Mutating a nanobody against a RelE/StbE family toxin

The target is a type II toxin-antitoxin mRNA interferase toxin of the RelE/StbE family, from the Patescibacteria group: MLNIITDTKFKKSFKKKDKFVQNKTIERIRIFRKDPFNILLNNHSLEGEYKGKRSFNITGDYRIIFYYINEDTVCFIDIGTHSELYE

The starting binder is a nanobody (VHH) of 123 residues: EVQLLESGGGLVQPGGSLRLSCAASGFTIEDHVMSWVRQAPGKGPEWVSGILAIINVEYYADSVKGRFTISRDNSKNTLYLQMNSLRAEDTAVYYCARTYLTDIGPSTGFDYRGQGTLVTVSS

Computed backbone of the complex, before any changes:
């Protein structure tokens, strides 16, 4: 299973989401830790502003931006909708 | 069988520090929202702090922000509360609690709690 470290920005963004999004986020994080490339997650590399980072899907337009620290550990840097993350 | 065992309480002077521990068994704390709740004599329960252990997201009541720190050691299945700059109004029995998965943030709702550990802050 992957180890997860969270950035301060991720923590602040997560706390601002409503409970429904927070609960869905935890469900998706559990899937991600066991199978990071599970098809439901759409885990993929990013370009442009987030070059060198990856994202996976939560629910609706919400996603987590992250990167691998090493083979077994990731750092979550932010969570939000497309609009929130690129504005 | 789910069990939570608090320890580390005692008598301390104002301005002092204490570290509370909560040993959990029968479940994995990483999978849950864990909290500290306190109850002063003759008062209702007061939520103090919570942690979403899987992503290490911490929450604090305004009355303790900057003075208390919640943490966990997933390998020891143990929750901690570091209490600094203690005041007389912090005197209470402190309980470790497993809250409902959907109760992220301030809540005194839980499905299990320990027996509690007494913290007395007095000259």
């Amino acid at each position: 299973m992957l180890n997860i470290i969270t950035d301060t920005k991720f923590k602040k963004s997560f706390k601002k989401k409503d409970k429904f999004v927070q609960n869905k986020t935890i469900e998706r994080i559990r899937i991600f830790r066991k199978d990071p490339f599970n098809i439901l997650l759409n885990n993929h590399s990013l370009e442009g502003e987030y070059k060198g980072k990856r994202s996976f899907n939560i629910t609706g337009d919400y996603r987590i931006i992250f990167y691998y620290i090493n083979e077994d550990t990731v750092c979550f840097i932010d969570i939000g909708t497309h609009s929130e993350l690129y504005e | 069988e789910v069990q939570l065992l608090e320890s580390g309480g005692g008598l301390v002077q104002p301005g002092g520090s204490l570290r509370l521990s909560c040993a959990a068994s029968g479940f994995t704390i990483e999978d849950h929202v864990m909290s500290w709740v306190r109850q002063a004599p003759g008062k209702g329960p007061e939520w103090v702090s919570g942690i979403l252990a899987i992503i290490n997201v911490e929450y604090y009541a305004d009355s303790v922000k900057g003075r208390f720190t919640i943490s966990r050691d997933n390998s020891k299945n143990t929750l901690y509360l570091q209490m600094n700059s203690l005041r007389a109004e912090d005197t209470a029995v402190y309980y470790c609690a497993r809250t409902y998965l959907t109760d992220i943030g301030p809540s005194t709702g839980f499905d299990y709690r320990g027996q509690g550990t007494l913290v007395t802050v007095s000259s």

The site on the target combines helix residues F10, K11, F14, K15, K19, Q22, N23, I26, I29, R30 and R33 with strand residues I4, T6 and F76, so it mixes hydrophobic side chains with positively charged ones. The nanobody meets it with E30 and D31 of CDR1, L52 and I54 through Y59 of CDR2, and L101 and I104 of CDR3. Numbering runs sequentially along each chain and follows no antibody scheme.

All structures and binding outcomes here are computed, not measured. Each mutant is made from the best design so far, called the working design, and is compared with it.

The first mutation, Y59S, replaces a CDR2 tyrosine that rests against the target's K15. Once it is made, the binder is predicted to grip the target more loosely than the starting design does, so Y59 stays. The serine makes no lasting contact, although in CDR3 T102 gains a hydrogen bond to target N23 and D103 meets target K19. A tyrosine ring can lie along the hydrocarbon part of a lysine, and serine is probably too short to replace that surface.

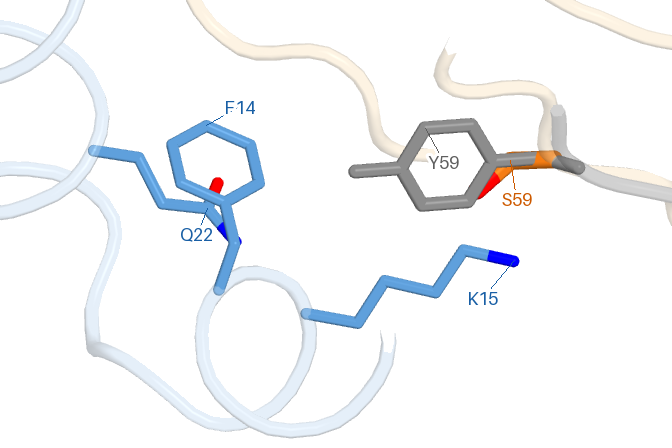
Y59S is shown with the old side chain in gray, the new one in orange, and target residues F14, K15 and Q22 in blue. Here and below, any dashes link polar atoms that lie close in one sampled model; the text goes by what most predictions agree on, which may be fewer bonds.

L52I changes a CDR2 leucine that lies against the target's F14 and I26. The calculations indicate that it favors complex formation, and this mutant becomes the working design. The isoleucine touches the same residues, so the contacts alone do not explain the gain. Isoleucine branches closer to the backbone than leucine, which may fit this hydrophobic surface better or steady the loop.

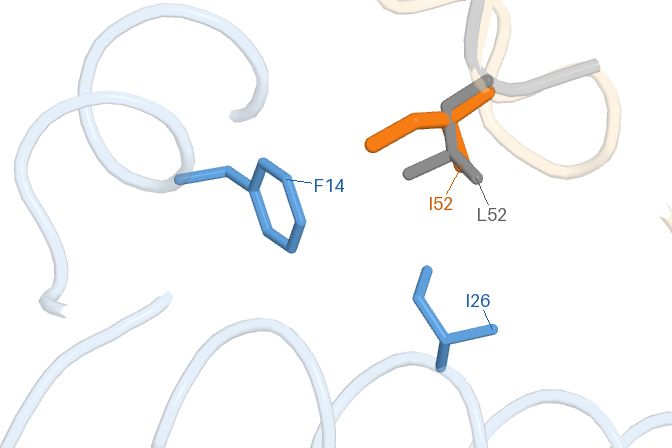
L52I is shown with target residues F14 and I26.

I54D/Y59N alters two CDR2 residues, the isoleucine that leans on target I29 and R33 and the tyrosine on target K15. The predicted outcome is a greatly destabilized complex, and the pair is dropped. D54 forms a salt bridge with target R30, and N59 still reaches K15. The neighboring binder residue I55 loses its packing against target T6, F10 and F14 and meets I4 instead, while CDR3 picks up contacts with target I26 and K19. The disturbance of I55 is a plausible cause, but this mutant cannot divide the cost between its mutations.

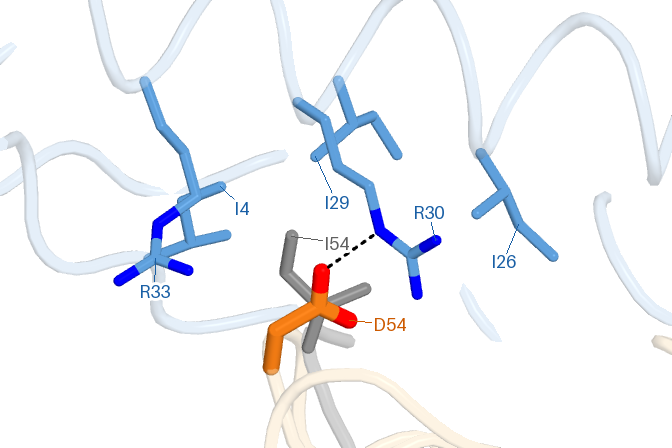
I54D is shown with target residues I4, I26, I29, R30 and R33.

L101T replaces a CDR3 leucine that, in the working design, sits against target N23 and I26. Judged against that design, it confers diminished predicted binding, and the leucine is retained. The threonine has no stable partner, though binder T102 gains a hydrogen bond to N23. A shorter, more polar side chain probably cannot cover the target's hydrophobic I26 as leucine does.

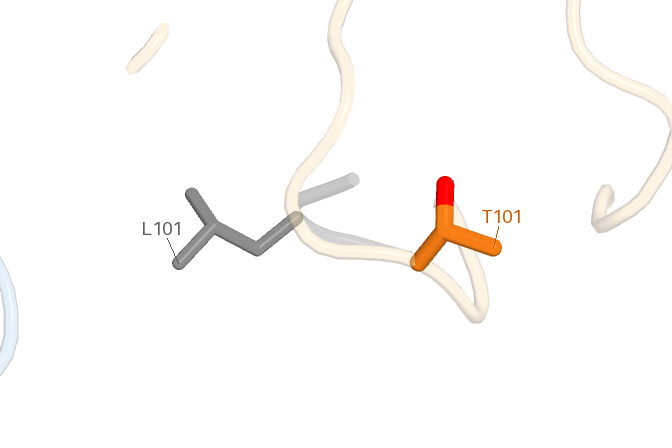
L101T is shown with the old binder laid onto the new pose and no target residue near enough to be drawn.

T28P/E30I changes CDR1, where T28 has no persistent contact with the target and E30 forms a salt bridge with target R33. With both mutations made, the binder is expected to grip the target more tightly, and they join L52I in the working design. P28 makes no lasting contact either, and I30 only grazes R33, so no new contact accounts for the gain. Proline may stiffen the loop, and an exposed salt bridge is often worth little because water competes for both charges. Neither mutation can be credited alone.

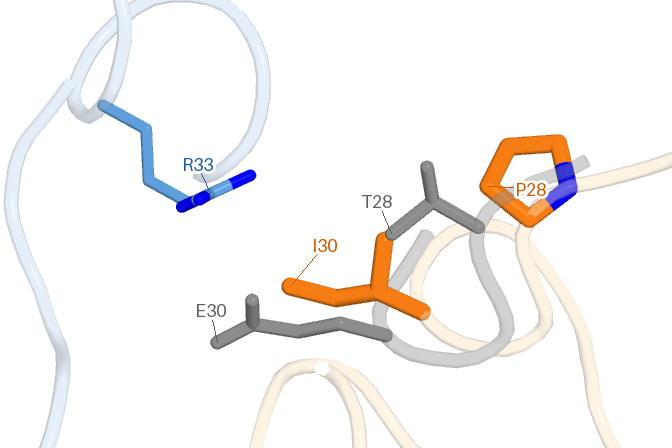
T28P/E30I is shown with target residue R33.

Y59L/T102N replaces the tyrosine on target K15 and a CDR3 threonine that just brushes target K19 and N23. The calculations indicate that the pair strongly disfavors complex formation, and it is set aside. L59 still touches K15. N102 lies against target N23 and I26 and hydrogen bonds to R30, while binder D31 gains a salt bridge with target R33. These added contacts do not explain the loss. Removing the aromatic ring, or pressing a polar amide against I26, could each carry a cost.

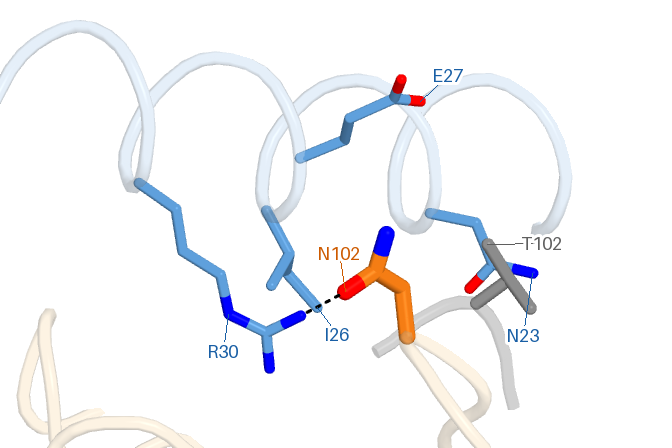
T102N is shown with target residues N23, I26, E27 and R30, with the old binder laid onto the new pose.

N56D puts a charge on a CDR2 residue that has a backbone hydrogen bond with target K11. The modelled outcome is a complex of essentially unchanged stability, so N56 stays. The aspartate keeps the backbone bond and adds a salt bridge to K11. The attraction may only just repay the cost of stripping water from the two charges.

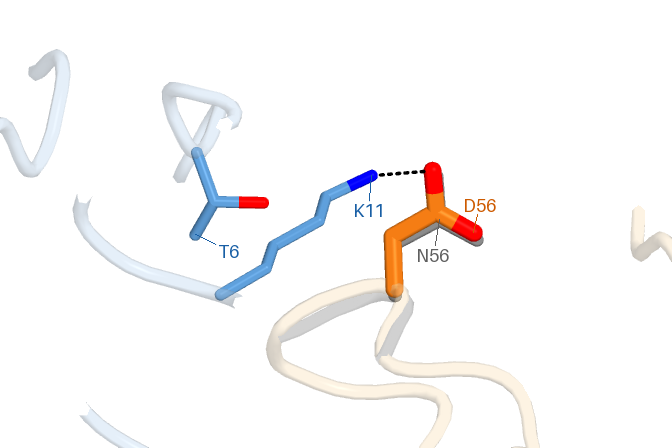
N56D is shown with target residues T6 and K11.

Y59E puts an acid in place of the ring that rests on target K15. Compared with the working design, it confers weaker predicted binding and is not kept. The glutamate lies along K15 and forms a salt bridge with it. Binder T102 also gains a hydrogen bond to target N23, and binder D103 a salt bridge with target K19. Together with Y59S, this suggests that the broad surface of tyrosine is worth more here than a complementary charge.

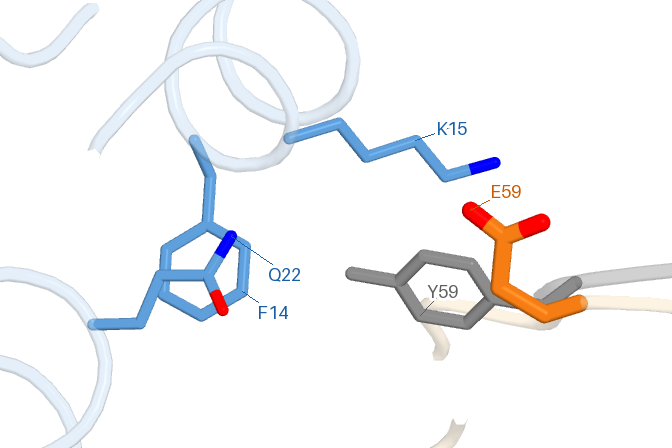
Y59E is shown with target residues F14, K15 and Q22.

I54M/L101I exchanges two hydrophobic residues for others. In the working design, binder I54 touches target I26, I29 and R33, and binder L101 also touches I26. Once the mutations are made, the binder is predicted to grip about as tightly as before, and the working design stands. M54 lies against target I29, R30 and R33, and I101 stays on I26. Both positions seem to accept another nonpolar side chain of similar size, although opposing effects could be cancelling.

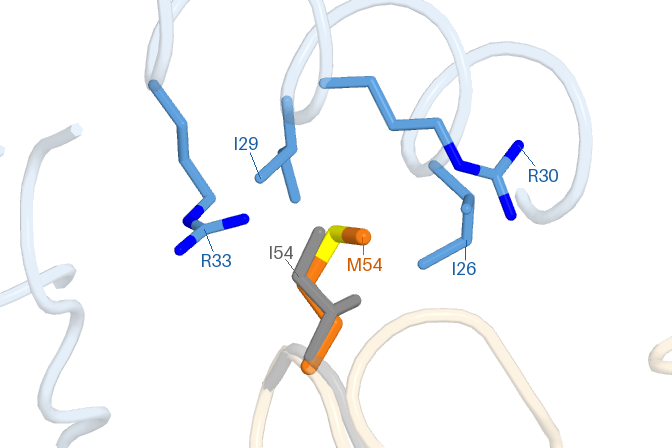
I54M is shown with target residues I26, I29, R30 and R33.

I55P/Y59W changes the tyrosine on target K15 along with binder I55, which nestles among target T6, F10, F14, I26 and F76 and has a backbone hydrogen bond to T6. The calculations indicate that the pair strongly disfavors complex formation, and it is discarded. P55 keeps that bond and touches target F10, I29 and F76, while W59 meets F14 and K15. Binder E58 and I104 gain contacts, but D31 loses its bond to target R30 and I52 leaves target F14. Proline may fill the hydrophobic patch poorly or reshape the loop, though the bulkier tryptophan could also contribute.

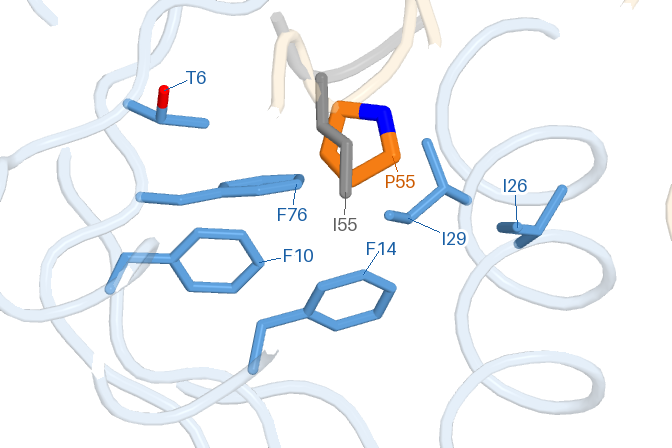
I55P is shown with target residues T6, F10, F14, I26, I29 and F76.

I55V/N56L alters the same isoleucine and the asparagine whose backbone bonds to target K11. The predicted outcome is a destabilized complex, so neither mutation is kept. Both backbone bonds survive, but V55 packs only against target F10, while binder I54 gains contact with target R30. Valine is one carbon smaller and its lost reach is a likely cause, although N56L may share the cost.

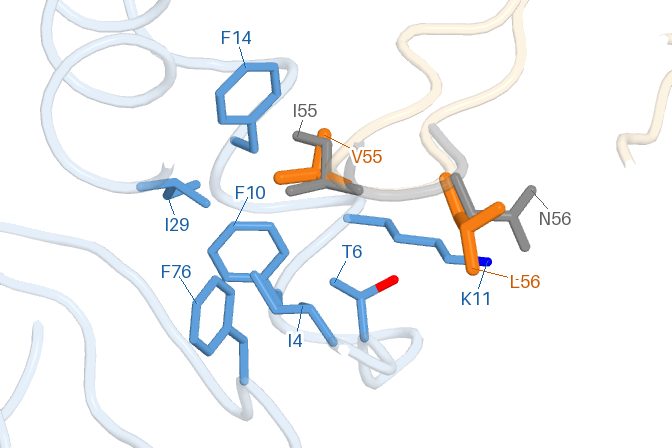
I55V/N56L is shown with target residues I4, T6, F10, K11, F14, I29 and F76.

D31E lengthens a CDR1 acid that has a backbone hydrogen bond with target R30. Judged against the working design, it confers no appreciable change in predicted binding, so D31 remains. The glutamate preserves that bond and forms salt bridges with target R30 and R33. As with N56D, extra charge pairing brings no clear benefit, perhaps because these flexible side chains are already well served by water.

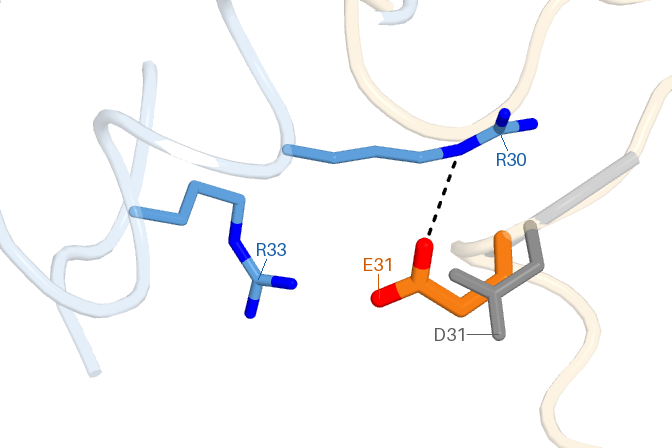
D31E is shown with target residues R30 and R33.

I54D, now on its own, replaces the isoleucine lying against target I26, I29 and R33. Once it is made, the binder is expected to grip far more loosely, and I54 stays. The aspartate forms a salt bridge with R33, as does binder D31, but it leaves I26 and I29, and binder I55 also loses target I26. Charge pairing apparently cannot replace hydrophobic packing here.

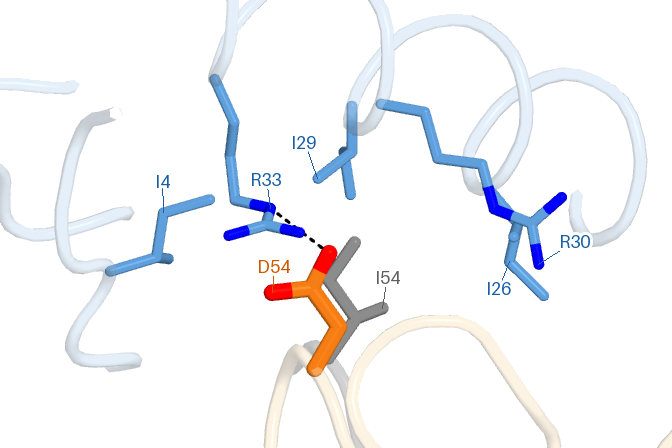
I54D is shown with target residues I4, I26, I29, R30 and R33.

I55S/Y59D replaces the isoleucine among the target's phenylalanines and the tyrosine on target K15. The calculations indicate that it strongly disfavors complex formation, and it is dropped. The binder can no longer be placed reliably, so its new contacts are unknown. Losing nonpolar surface at both positions is a plausible cause.

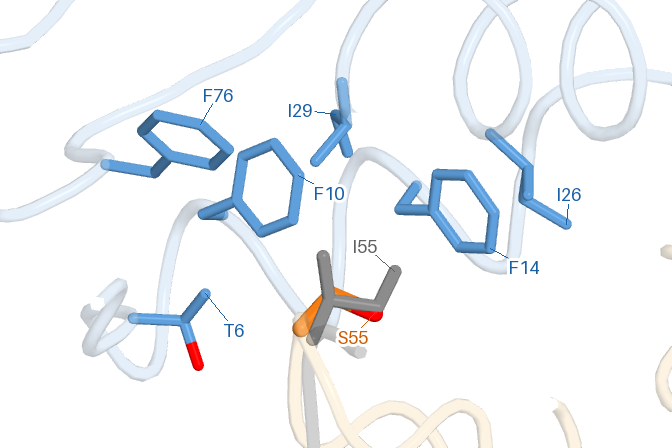
I55S is shown with target residues T6, F10, F14, I26, I29 and F76.

I55Y puts an aromatic ring where isoleucine meets target T6, F10, F14, I26 and F76. The computed outcome is a greatly destabilized complex, and I55 is retained. Again the modelling settles on no trustworthy arrangement. Tyrosine may be too large and rigid for this space, or its hydroxyl may lack a partner.

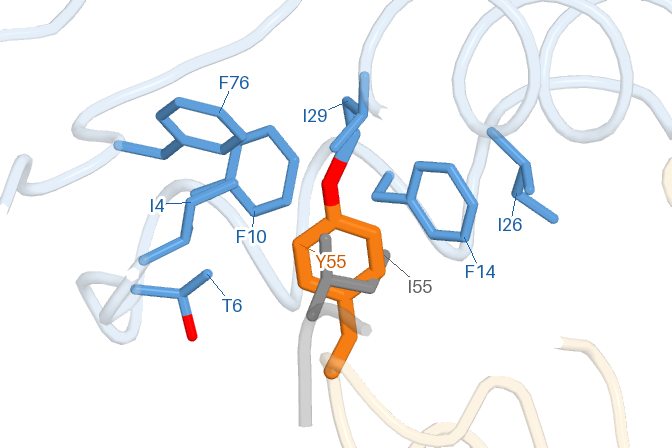
I55Y is shown with target residues I4, T6, F10, F14, I26, I29 and F76.

I30D/N56Y changes the isoleucine that grazes target R33 and the asparagine bonded to target K11. Relative to the working design, it confers much weaker predicted binding and is set aside. Binder D30 and D31 both form salt bridges with R33, and Y56 keeps the backbone bond, so the contacts do not explain the loss. An acid at position 30 or bulk at 56 could be responsible.

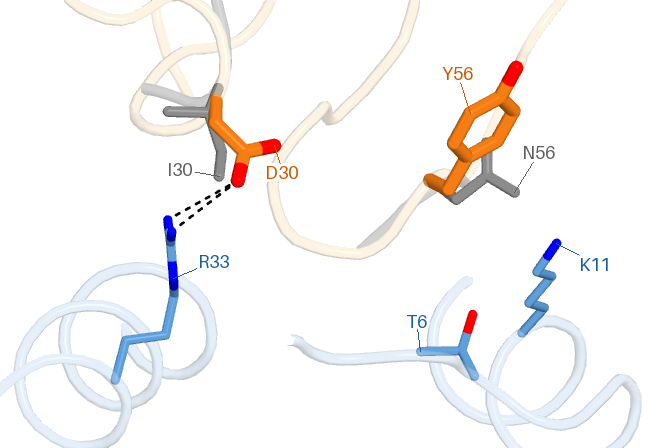
I30D/N56Y is shown with target residues T6, K11 and R33.

I55T swaps the isoleucine in the target's hydrophobic patch for another branched residue. With this mutation, the binder is predicted to grip far more loosely, and the working design stands. Threonine keeps the bond to target T6 and touches F10 and F14, but no longer reaches I26 or F76, and binder N56 loses its bond to target K11. A shorter side chain carrying a hydroxyl probably suits this nonpolar setting poorly.

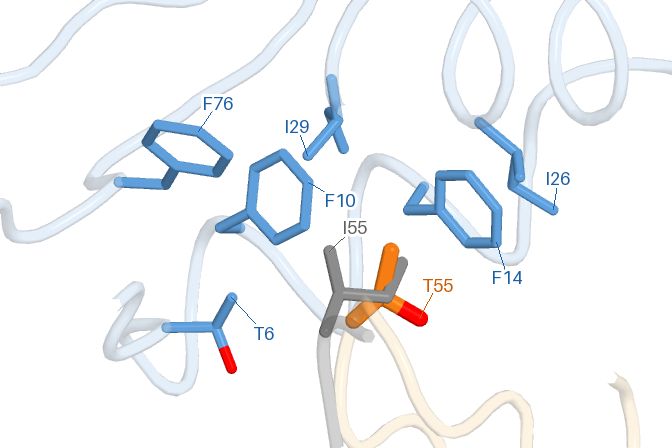
I55T is shown with target residues T6, F10, F14, I26, I29 and F76.

T102S removes a methyl group from the CDR3 threonine that brushes target K19 and N23. The calculations indicate that it is roughly neutral toward complex formation, so T102 stays. Serine makes the same faint contacts, suggesting that the methyl contributes little.

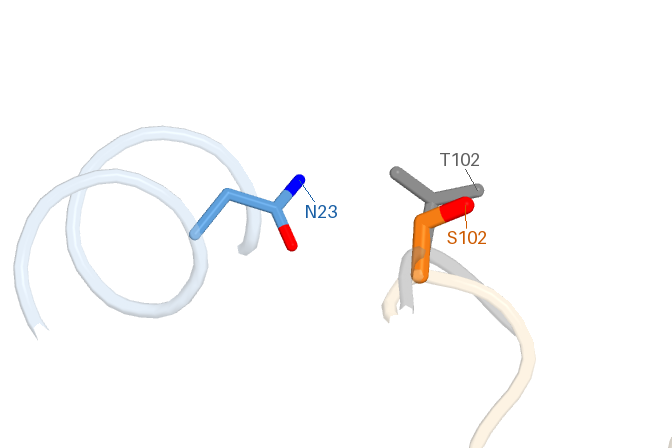
T102S is shown with target residue N23.

The best design overall carries T28P/E30I/L52I, has a confidently modelled interface, and is predicted to bind far better than the start. Its sequence is: EVQLLESGGGLVQPGGSLRLSCAASGFPIIDHVMSWVRQAPGKGPEWVSGIIAIINVEYYADSVKGRFTISRDNSKNTLYLQMNSLRAEDTAVYYCARTYLTDIGPSTGFDYRGQGTLVTVSS

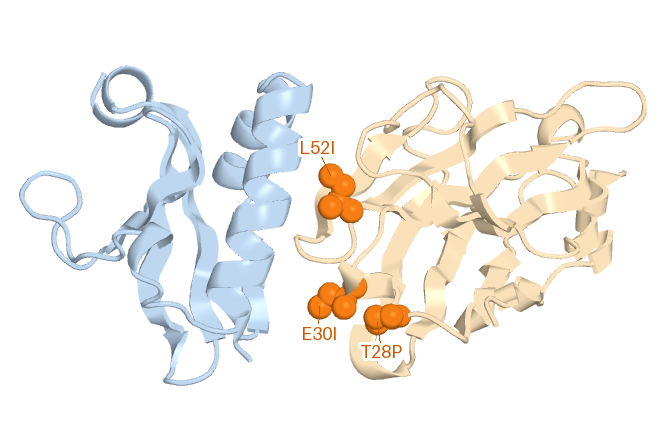
The final complex is shown with the target in pale blue, the binder in pale orange, and the side chains of T28P/E30I/L52I as orange spheres.

The predictions favor a binder whose CDR2 covers the target's hydrophobic patch of F10, F14, I26, I29 and F76 with well-fitted aliphatic side chains. That means isoleucine at 55, where every mutant with a replacement fares worse, isoleucine over leucine at 52, and a nonpolar residue at 54, supported by another at CDR3 position 101. They also favor tyrosine at 59 against target K15, and P28 with I30 as a pair. Backbone hydrogen bonds from binder positions 31, 55, 56 and 58 to target R30, T6, K11 and K15, respectively, complete the interface.

The predictions argue against smaller, polar or aromatic residues at 55, an acid at 54, and small polar residues at 59 or 101. Although the site is rich in lysine and arginine, no mutant that adds a salt bridge improves predicted binding, so hydrophobic fit should not be traded for charge.